The target is a DNA alkylation repair enzyme, or possibly one domain of it.

Target sequence: MANQIISDIRQALIDSADEKTKAGSDRYHKPGEAPKVHGVRMGEVSKIGKYGLQQIKHLPKQKIFDLCEELWKSGYLEEAVIACTWAESLHKQFEPADFKIFEHWVYDYLTNWADTDTLCNHTIGEFVMMYPEYISELKKWAKSEKRLVRRAAAVTLIIPARKGMFLKDVFEIADILLLDKDDLVQKGYGWVLKAASMSESTAASKKADPEIRKKHLNAVFNYVMSKKSVMPRTAFRYAIEKMPADLRAEAMKK

Starting nanobody, numbered sequentially along the chain: AVQLQASGGGFVQPGGSLRLSCAASGFTDSIMAMGWFRQAPGKEREFVSYIYVVIGFAYYEDSVKGRFTISRDNSKNTVYLQMNSLRAEDTATYYCAARHKSNGKRFEFGYWGQGTQVTVSS

Predicted complex (target, then binder):
């Protein structure tokens, strides 16, 4: 049964592949960094994954994670996307011990920014909102020799940061990554700073509030200005991208 | 070997409905997908619909989307094609086909049933 589910998923992906989609998948990656793909449009990947999930949703959480592992092992982006979708569907069953599984996937299976962001934004982002004590592990990821693990440390906090959560930890991770020379890492921590600057709420006050937005905007602005002399241009531009025009103009001054 | 038995064809007025059945027997554990093709007089055989037997994901030819529904009863090794809002151009012999798990090539069906006639006429 379990092996047949994975076999059906793979065959359905192969059958849904088209040469235009396969050829076009390289456009968003630097040469040599493109993901391994079957060549399936993401709408079809989502449909195939949902049909597969319906067949396994009755299984214990750990059995479903085992199936996710089999999908990750193939190295195909579409299979990683399905694995992330299945794992995220279990968010109400997440337990602290599950972190080791997500960390294993981060260290052992990430090969491109698309699979990294897919896993980290929603699945691991949801996990750390439930279990904030694991943010200390993200700070260890930020020191990894593996570029995608360092990116994962930042992009895991994007959705929490947009909700006004963990602002101190966002700045601490940005401090660790500040002088990183890797383009994907610079974009990653710049992106989480942008998300924090756009937040209109806090963990304690979840309603959108212009005064909370102003407070978070100013905190991020002051942070990036204090680091302006050393922060890479890529990260700096990402961080200020959505600030009001007067603050962007001030930030761009010599 | 896999044997496929199709049934449920008949005569129906435009706008009517029919339900086709295809029962599989023999080495049914080797089947990955089952589906329907049709052939009208003087025309090439064309794809209608198929379903992956384990995950239940289905494909439909564009002209039948929204009108035809394929489904599977795993306990009976049977697939069904519910055909609603039938039109004169749906008139054809409908063939059930099955695909082996070991065949990795796209849309290649190795087993075929005898056809069942569907006639849509006022």
């Amino acid at each position: 049964m379990a092996n047949q589910i994975i076999s059906d998923i793979r065959q359905a992906l192969i059958d849904s592949a088209d040469e235009k989609t396969k050829a076009g998948s390289d456009r968003y990656h630097k040469p040599g960094e493109a993901p391994k793909v079957h060549g399936v449009r993401m709408g079809e990947v989502s449909k195939i994954g949902k049909y597969g999930l319906q067949q396994i949703k009755h299984l214990p959480k750990q059995k479903i994670f085992d199936l996710c592992e089999e999908l990750w092992k193939s190295g195909y982006l579409e299979e990683a996307v399905i694995a992330c979708t299945w794992a995220e569907s279990l968010h109400k069953q997440f337990e602290p011990a599950d972190f080791k599984i997500f960390e294993h996937w981060v260290y052992d299976y990430l090969t491109n920014w698309a699979d990294t962001d897919t896993l980290c934004n929603h699945t691991i982002g949801e996990f750390v909102m439930m279990y904030p004590e694991y943010i200390s592990e993200l700070k260890k990821w930020a020191k990894s020799e593996k570029r995608l693990v360092r990116r994962a440390a930042a992009v895991t906090l994007i959705i929490p940061a947009r909700k006004g959560m963990f602002l101190k930890d966002v700045f601490e991770i940005a401090d660790i990554l500040l002088l990183d020379k890797d383009d994907l890492v610079q974009k990653g921590y710049g992106w989480v700073l942008k998300a924090a600057s756009m937040s209109e709420s806090t963990a304690a006050s979840k309603k959108a509030d212009p005064e909370i937005r102003k407070k978070h905007l100013n905190a991020v602005f002051n942070y990036v200005m204090s680091k302006k002399s050393v922060m890479p241009r890529t990260a700096f531009r990402y961080a200020i991208e959505k600030m009001p025009a007067d603050l962007r103009a001030e930030a761009m001054k010599k | 070997a896999v044997q496929l038995q199709a049934s449920g064809g008949g005569f129906v007025q435009p706008g009517g409905s029919l339900r086709l059945s295809c029962a599989a027997s023999g080495f049914t554990d080797s089947i990955m997908a089952m589906g329907w093709f049709r052939q009208a007089p003087g025309k090439e055989r064309e794809f209608v619909s198929y379903i992956y037997v384990v995950i239940g994901f289905a494909y439909y030819e564009d002209s039948v989307k929204g009108r035809f529904t394929i489904s599977r009863d795993n306990s009976k090794n049977t697939v069904y094609l519910q055909m609603n809002s039938l039109r004169a151009e749906d008139t054809a012999t409908y063939y059930c086909a099955a695909r082996h798990k070991s065949n990795g090539k796209r849309f290649e069906f190795g087993y075929w049933g005898q056809g069942t006639q569907v006639t849509v006429s006022s």

All structures and effects on binding described here come from computed models of the complex, and none is measured.

## Candidate 1: p.Asn103Leu

The change p.Asn103Leu replaces a residue in the binder's CDR3 loop that only grazes target Gln11. The predicted effect is neutral, and the starting design remains the parent sequence. Leucine does rest against Gln11, but this peripheral contact seems to add little.

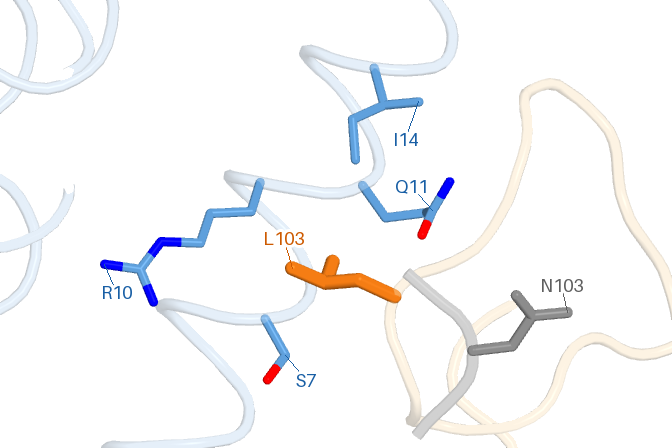
The p.Asn103Leu site near target Ser7, Arg10, Gln11 and Ile14, with the old side chain in gray, the new in orange and target residues in blue. In every panel, a dashed line is a polar contact in that particular model; the description keeps to bonds found in a majority of the models.

## Candidate 2: p.Met32His and p.Val54Lys

Here p.Met32His alters a CDR1 residue lying against target Gln11, while p.Val54Lys alters a CDR2 residue that contacts target Gln4, Ile5 and Asp8 and shares a backbone hydrogen bond with Asp8. The candidate is expected to be a much weaker binder and is dropped. The model cannot place it reliably on the target. Burying a charge near Ile5 may be costly, although either change could be responsible.

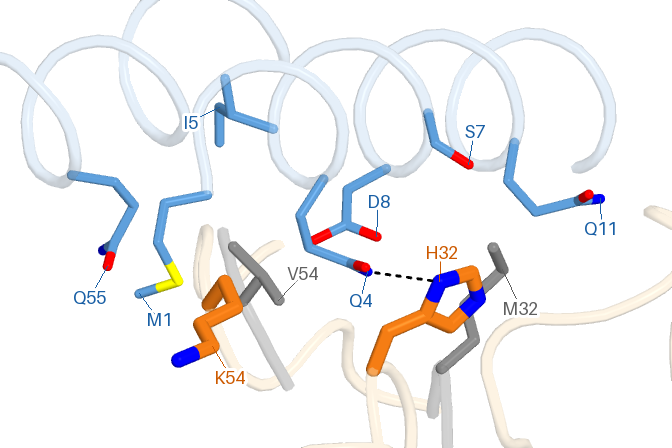
The p.Met32His and p.Val54Lys sites, with target residues including Gln4, Ile5, Asp8 and Gln11.

## Candidate 3: p.Asn103Asp

With p.Asn103Asp, an acid replaces the binder amide that brushes target Gln11. Predicted affinity is essentially unchanged, so the parent sequence stays. Asp103 makes no consistent contact, and binder Gly104 loses its backbone hydrogen bond with Gln11, which suggests that this bond is dispensable here.

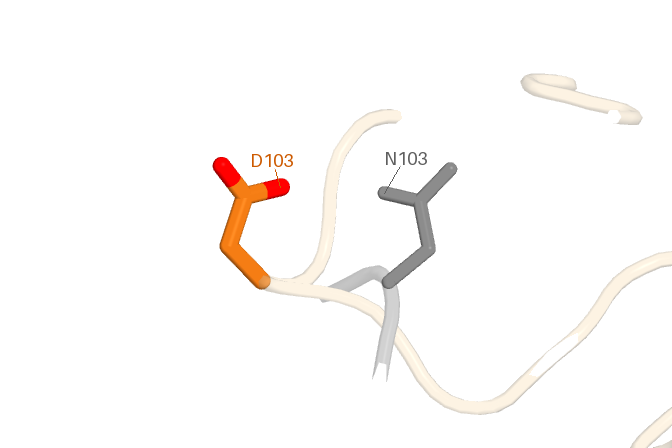
The p.Asn103Asp site, with no target residue near enough to be drawn.

## Candidate 4: p.Tyr52Glu

In CDR2, p.Tyr52Glu removes a tyrosine that covers target Gln11 and Ala12 and hydrogen-bonds to Asp15. The change is expected to reduce affinity sharply and is not kept. No dependable binding arrangement emerges. The likely cause is loss of the ring and its hydroxyl, perhaps aggravated by repulsion from target Asp8 and Asp15.

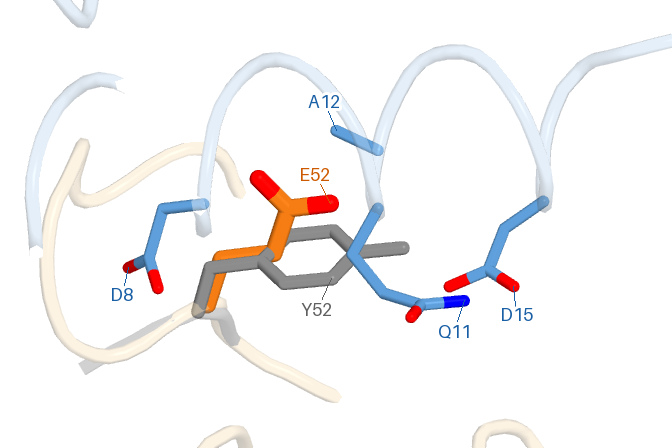
The p.Tyr52Glu variant overlaid on the earlier pose, beside target Asp8, Gln11, Ala12 and Asp15.

## Candidate 5: p.Ile55Ser

Binder Ile55, also in CDR2, sits against target Ile5, Asp8 and Gly52 and has a backbone hydrogen bond with Asp8. The p.Ile55Ser candidate ranks far lower than the parent sequence and is discarded. Its position on the target is uncertain. Serine is probably too small and polar to cover the helical surface beneath the isoleucine.

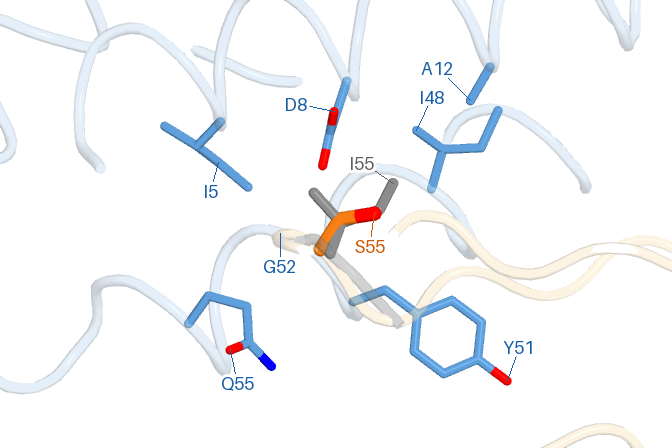
The p.Ile55Ser site, with target residues including Ile5, Asp8, Tyr51 and Gly52.

## Candidate 6: p.Tyr52Arg

The change p.Tyr52Arg puts a positive charge in place of the binder tyrosine that meets target Gln11, Ala12 and Asp15. The predicted effect is negative, though less severe than with glutamate, and the parent sequence is retained. Arginine could in principle pair with Asp15, yet no reliable complex is modelled. Since both charges rank lower, the site appears to depend on tyrosine's ring and hydrogen bond.

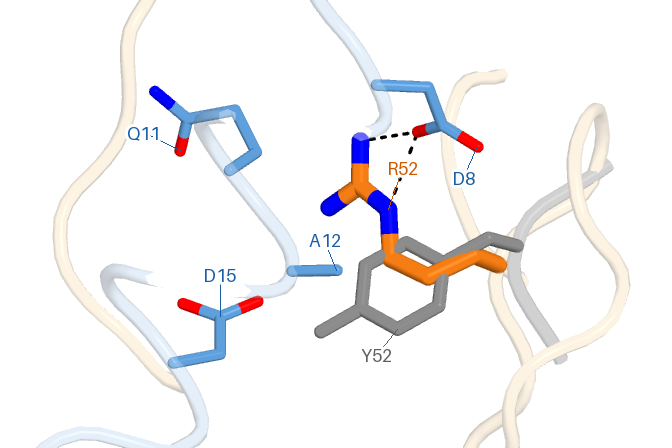
The p.Tyr52Arg site, facing target Asp8, Gln11, Ala12 and Asp15.

## Candidate 7: p.Met32Gly

In p.Met32Gly, the binder gives up a side chain that rests on target Gln11. The candidate ranks level with the parent sequence and is not adopted. Glycine scarcely reaches target Asp8, but binder Tyr52 now contacts that residue, binder Ile55 meets target Tyr51, and binder Lys105 gains a backbone hydrogen bond with Gln11. These adjustments may compensate for the missing methionine.

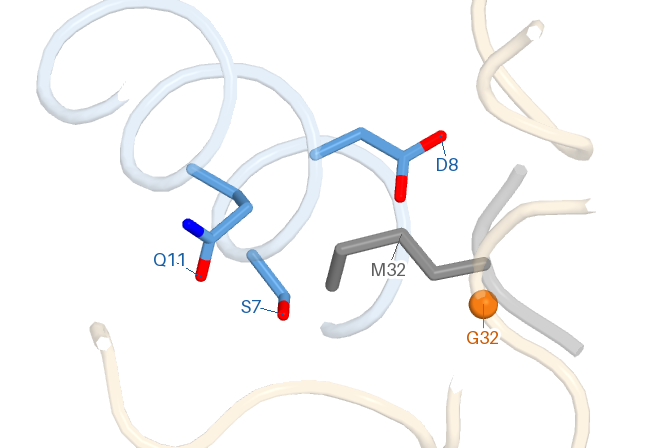
The p.Met32Gly site, with target Ser7, Asp8 and Gln11.

## Candidate 8: p.Phe57Leu

The change p.Phe57Leu replaces a CDR2 ring lying across target Lys47, Ile48 and Tyr51. It is expected to enhance affinity, and this candidate becomes the parent sequence. Leucine keeps the same partners, while binder Tyr59 gains a hydrogen bond to target Glu44 and binder Ile55 ceases to press on target Asp8. A smaller hydrophobic group may let the loop settle more favorably along this helix.

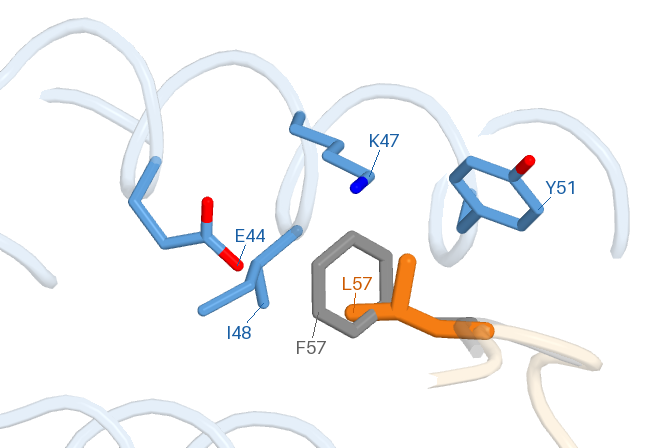
The p.Phe57Leu site, alongside target Glu44, Lys47, Ile48 and Tyr51.

## Candidate 9: p.Asn103Gln

With p.Asn103Gln, the binder amide at the edge of target Gln11 grows by one methylene. No appreciable shift in affinity is predicted, and the change is left out. Glutamine still only skims Gln11, although binder Ile55 regains contact with target Asp8. The similar results for leucine, aspartate and glutamine imply that position 103 contributes little.

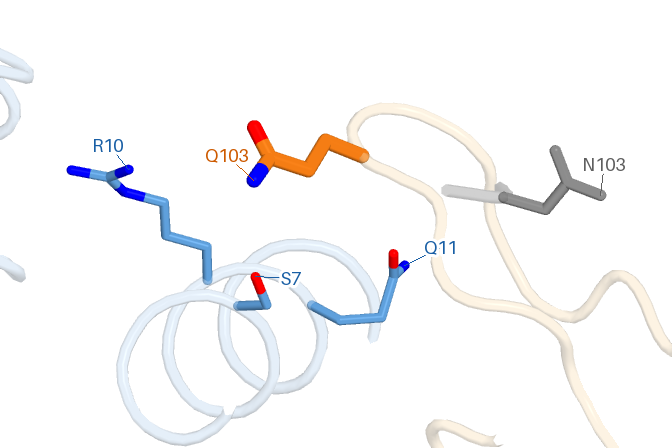
The p.Asn103Gln site, near target Ser7, Arg10 and Gln11.

## Candidate 10: p.Met32Phe and p.Gly104Thr

This candidate combines p.Met32Phe and p.Gly104Thr. In the current parent sequence, Met32 contacts target Asp8 and Gln11, and Gly104 has a backbone hydrogen bond with Gln11. The joint predicted effect is neutral, so the pair is not taken forward. Phe32 preserves the methionine's contacts, whereas Thr104 lacks the hydrogen bond and only brushes target Gln11 and Asp15. This result alone cannot distinguish two silent changes from two that cancel.

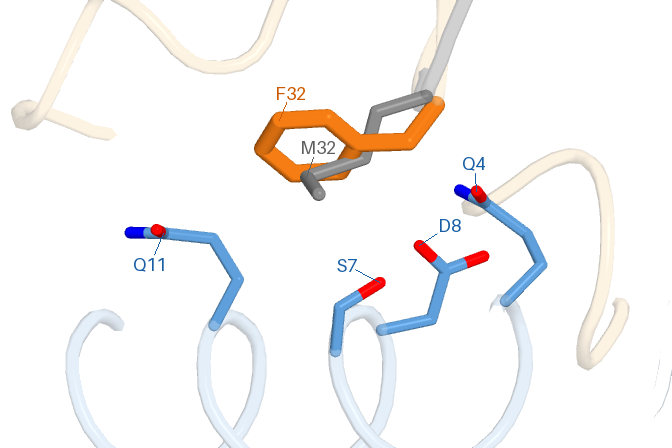
The p.Met32Phe site in the double variant, with target Gln4, Ser7, Asp8 and Gln11.

## Candidate 11: p.Lys105Ser

The change p.Lys105Ser removes a CDR3 charge in marginal contact with target Asp15. The candidate is expected to bind about as well as the parent sequence, which stays in place. Serine is similarly peripheral, so the lysine probably gains little from the nearby acid.

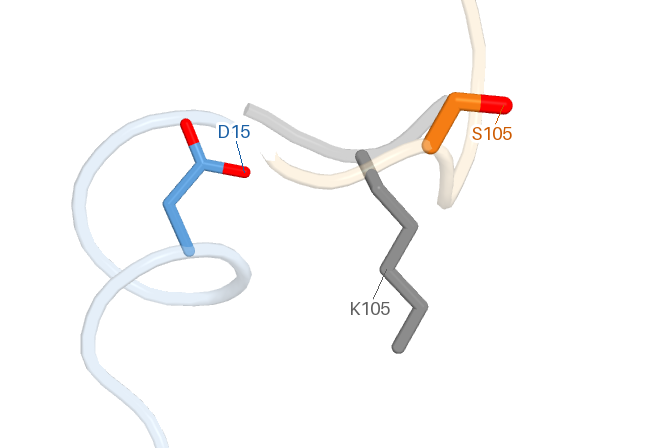
The p.Lys105Ser site and target Asp15.

## Candidate 12: p.Ile55Thr

Binder Ile55 now lies against target Ile5, Tyr51 and Gly52, and p.Ile55Thr keeps its branching while making it shorter and polar. The predicted effect is strongly negative, and isoleucine is retained. As with serine, no trustworthy pose is found. Branching alone appears unable to substitute for hydrophobic bulk.

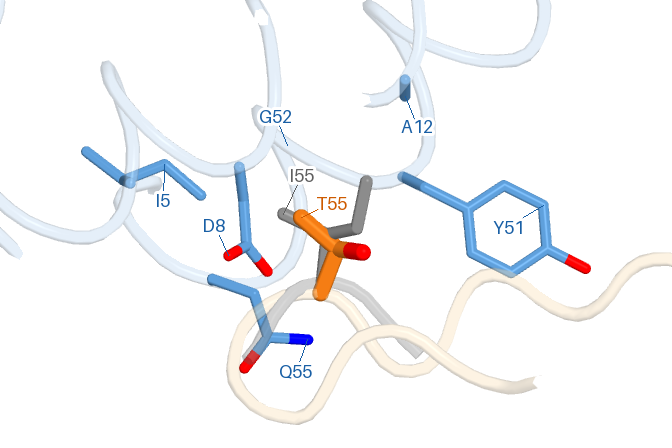
The p.Ile55Thr site, with target residues including Ile5, Tyr51, Gly52 and Gln55.

## Candidate 13: p.Met32Phe

Here p.Met32Phe is made alone, replacing the binder methionine that touches target Asp8 and Gln11. The candidate is expected to be a stronger binder and becomes the parent sequence. Phe32 keeps both partners, binder Tyr52 now lies against target Asp15, and binder Lys101 contacts and hydrogen-bonds to target Ser7. Meanwhile, binder Val54 loses target Gln4 and Ile5, and binder Arg99 loses Gln11.

The rigid ring may fill this space better, although the tolerance of glycine suggests that bulk is not essential. By comparison, p.Gly104Thr probably masks the benefit in candidate 10, perhaps by restricting the loop's backbone.

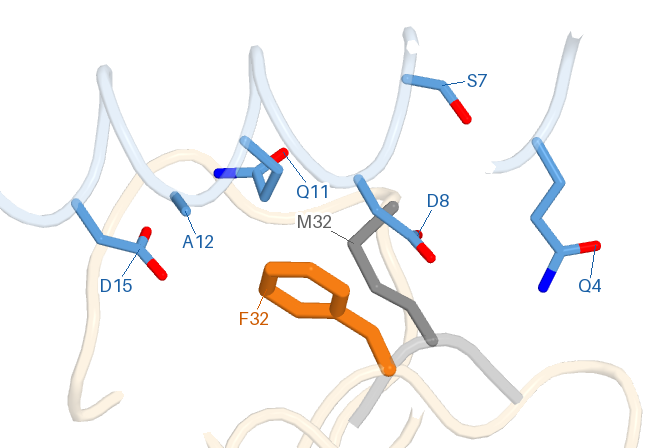
The p.Met32Phe site, with target residues including Ser7, Asp8, Gln11 and Asp15.

## Candidate 14: p.Val54Leu and p.Lys101Arg

The change p.Val54Leu enlarges a CDR2 residue that now rests only on target Asp8. It is paired with p.Lys101Arg in CDR3, where lysine contacts target Ser7 and Asp8, making a hydrogen bond and a salt bridge respectively. The candidate ranks higher, and both changes are kept.

Leu54 spans target Gln4, Ile5 and Asp8, while Arg101 maintains the salt bridge and trades Ser7 for Gln4. Binder Ile55 leaves target Gly52, gaining contacts with Asp8 and Ile9 and a backbone hydrogen bond with target Gln55. Leucine's longer reach and arginine's broad charged group may each help, but their contributions cannot be separated.

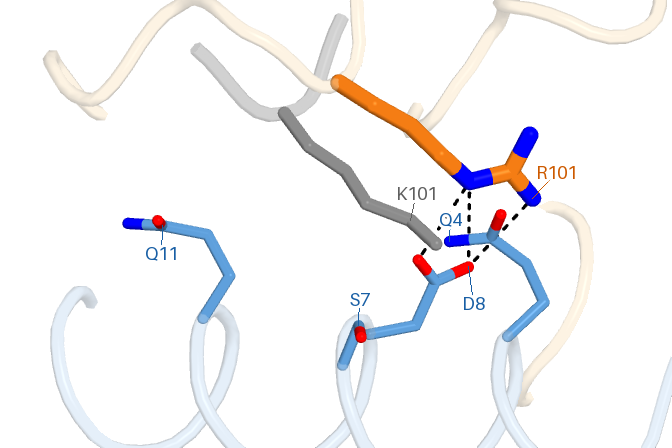
The p.Lys101Arg site, with target Gln4, Ser7, Asp8 and Gln11.

## What the predictions favor

The best design in the series carries p.Met32Phe, p.Val54Leu, p.Phe57Leu and p.Lys101Arg. Its interface is modelled with confidence, and it is expected to be a much stronger binder than the starting nanobody.

Final sequence: AVQLQASGGGFVQPGGSLRLSCAASGFTDSIFAMGWFRQAPGKEREFVSYIYVLIGLAYYEDSVKGRFTISRDNSKNTVYLQMNSLRAEDTATYYCAARHRSNGKRFEFGYWGQGTQVTVSS

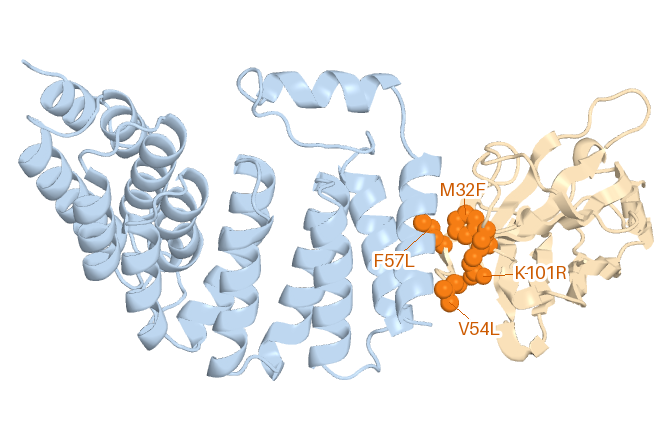
The final complex, with the target in pale blue, the binder in pale orange and side chains that differ from the start as orange spheres.

The predictions favor a binder that covers the target's helices with hydrophobic and aromatic side chains, chiefly from CDR2. Binder Tyr52 lies on target Ala12 and hydrogen-bonds to Asp15, and binder Ile55 supplies nonpolar bulk against target Asp8, Ile9 and Tyr51. Leucine is preferred to phenylalanine at binder position 57, and phenylalanine to methionine at 32. Leu54 and Arg101 are supported only as a pair.

Polar contacts surround this core. Binder Arg99 and Arg101 form salt bridges with target Asp15 and Asp8, respectively. Binder Tyr59, Arg106 and framework Arg72 hydrogen-bond in turn to target Glu44, the Asp15 backbone and Gln55, though none of these binder residues is varied alone.

The predictions argue against a charge at binder position 52, a small polar residue at 55, the combination of His32 and Lys54, and probably threonine at 104. The changes tried at the peripheral positions 103 and 105 are tolerated but bring no predicted gain.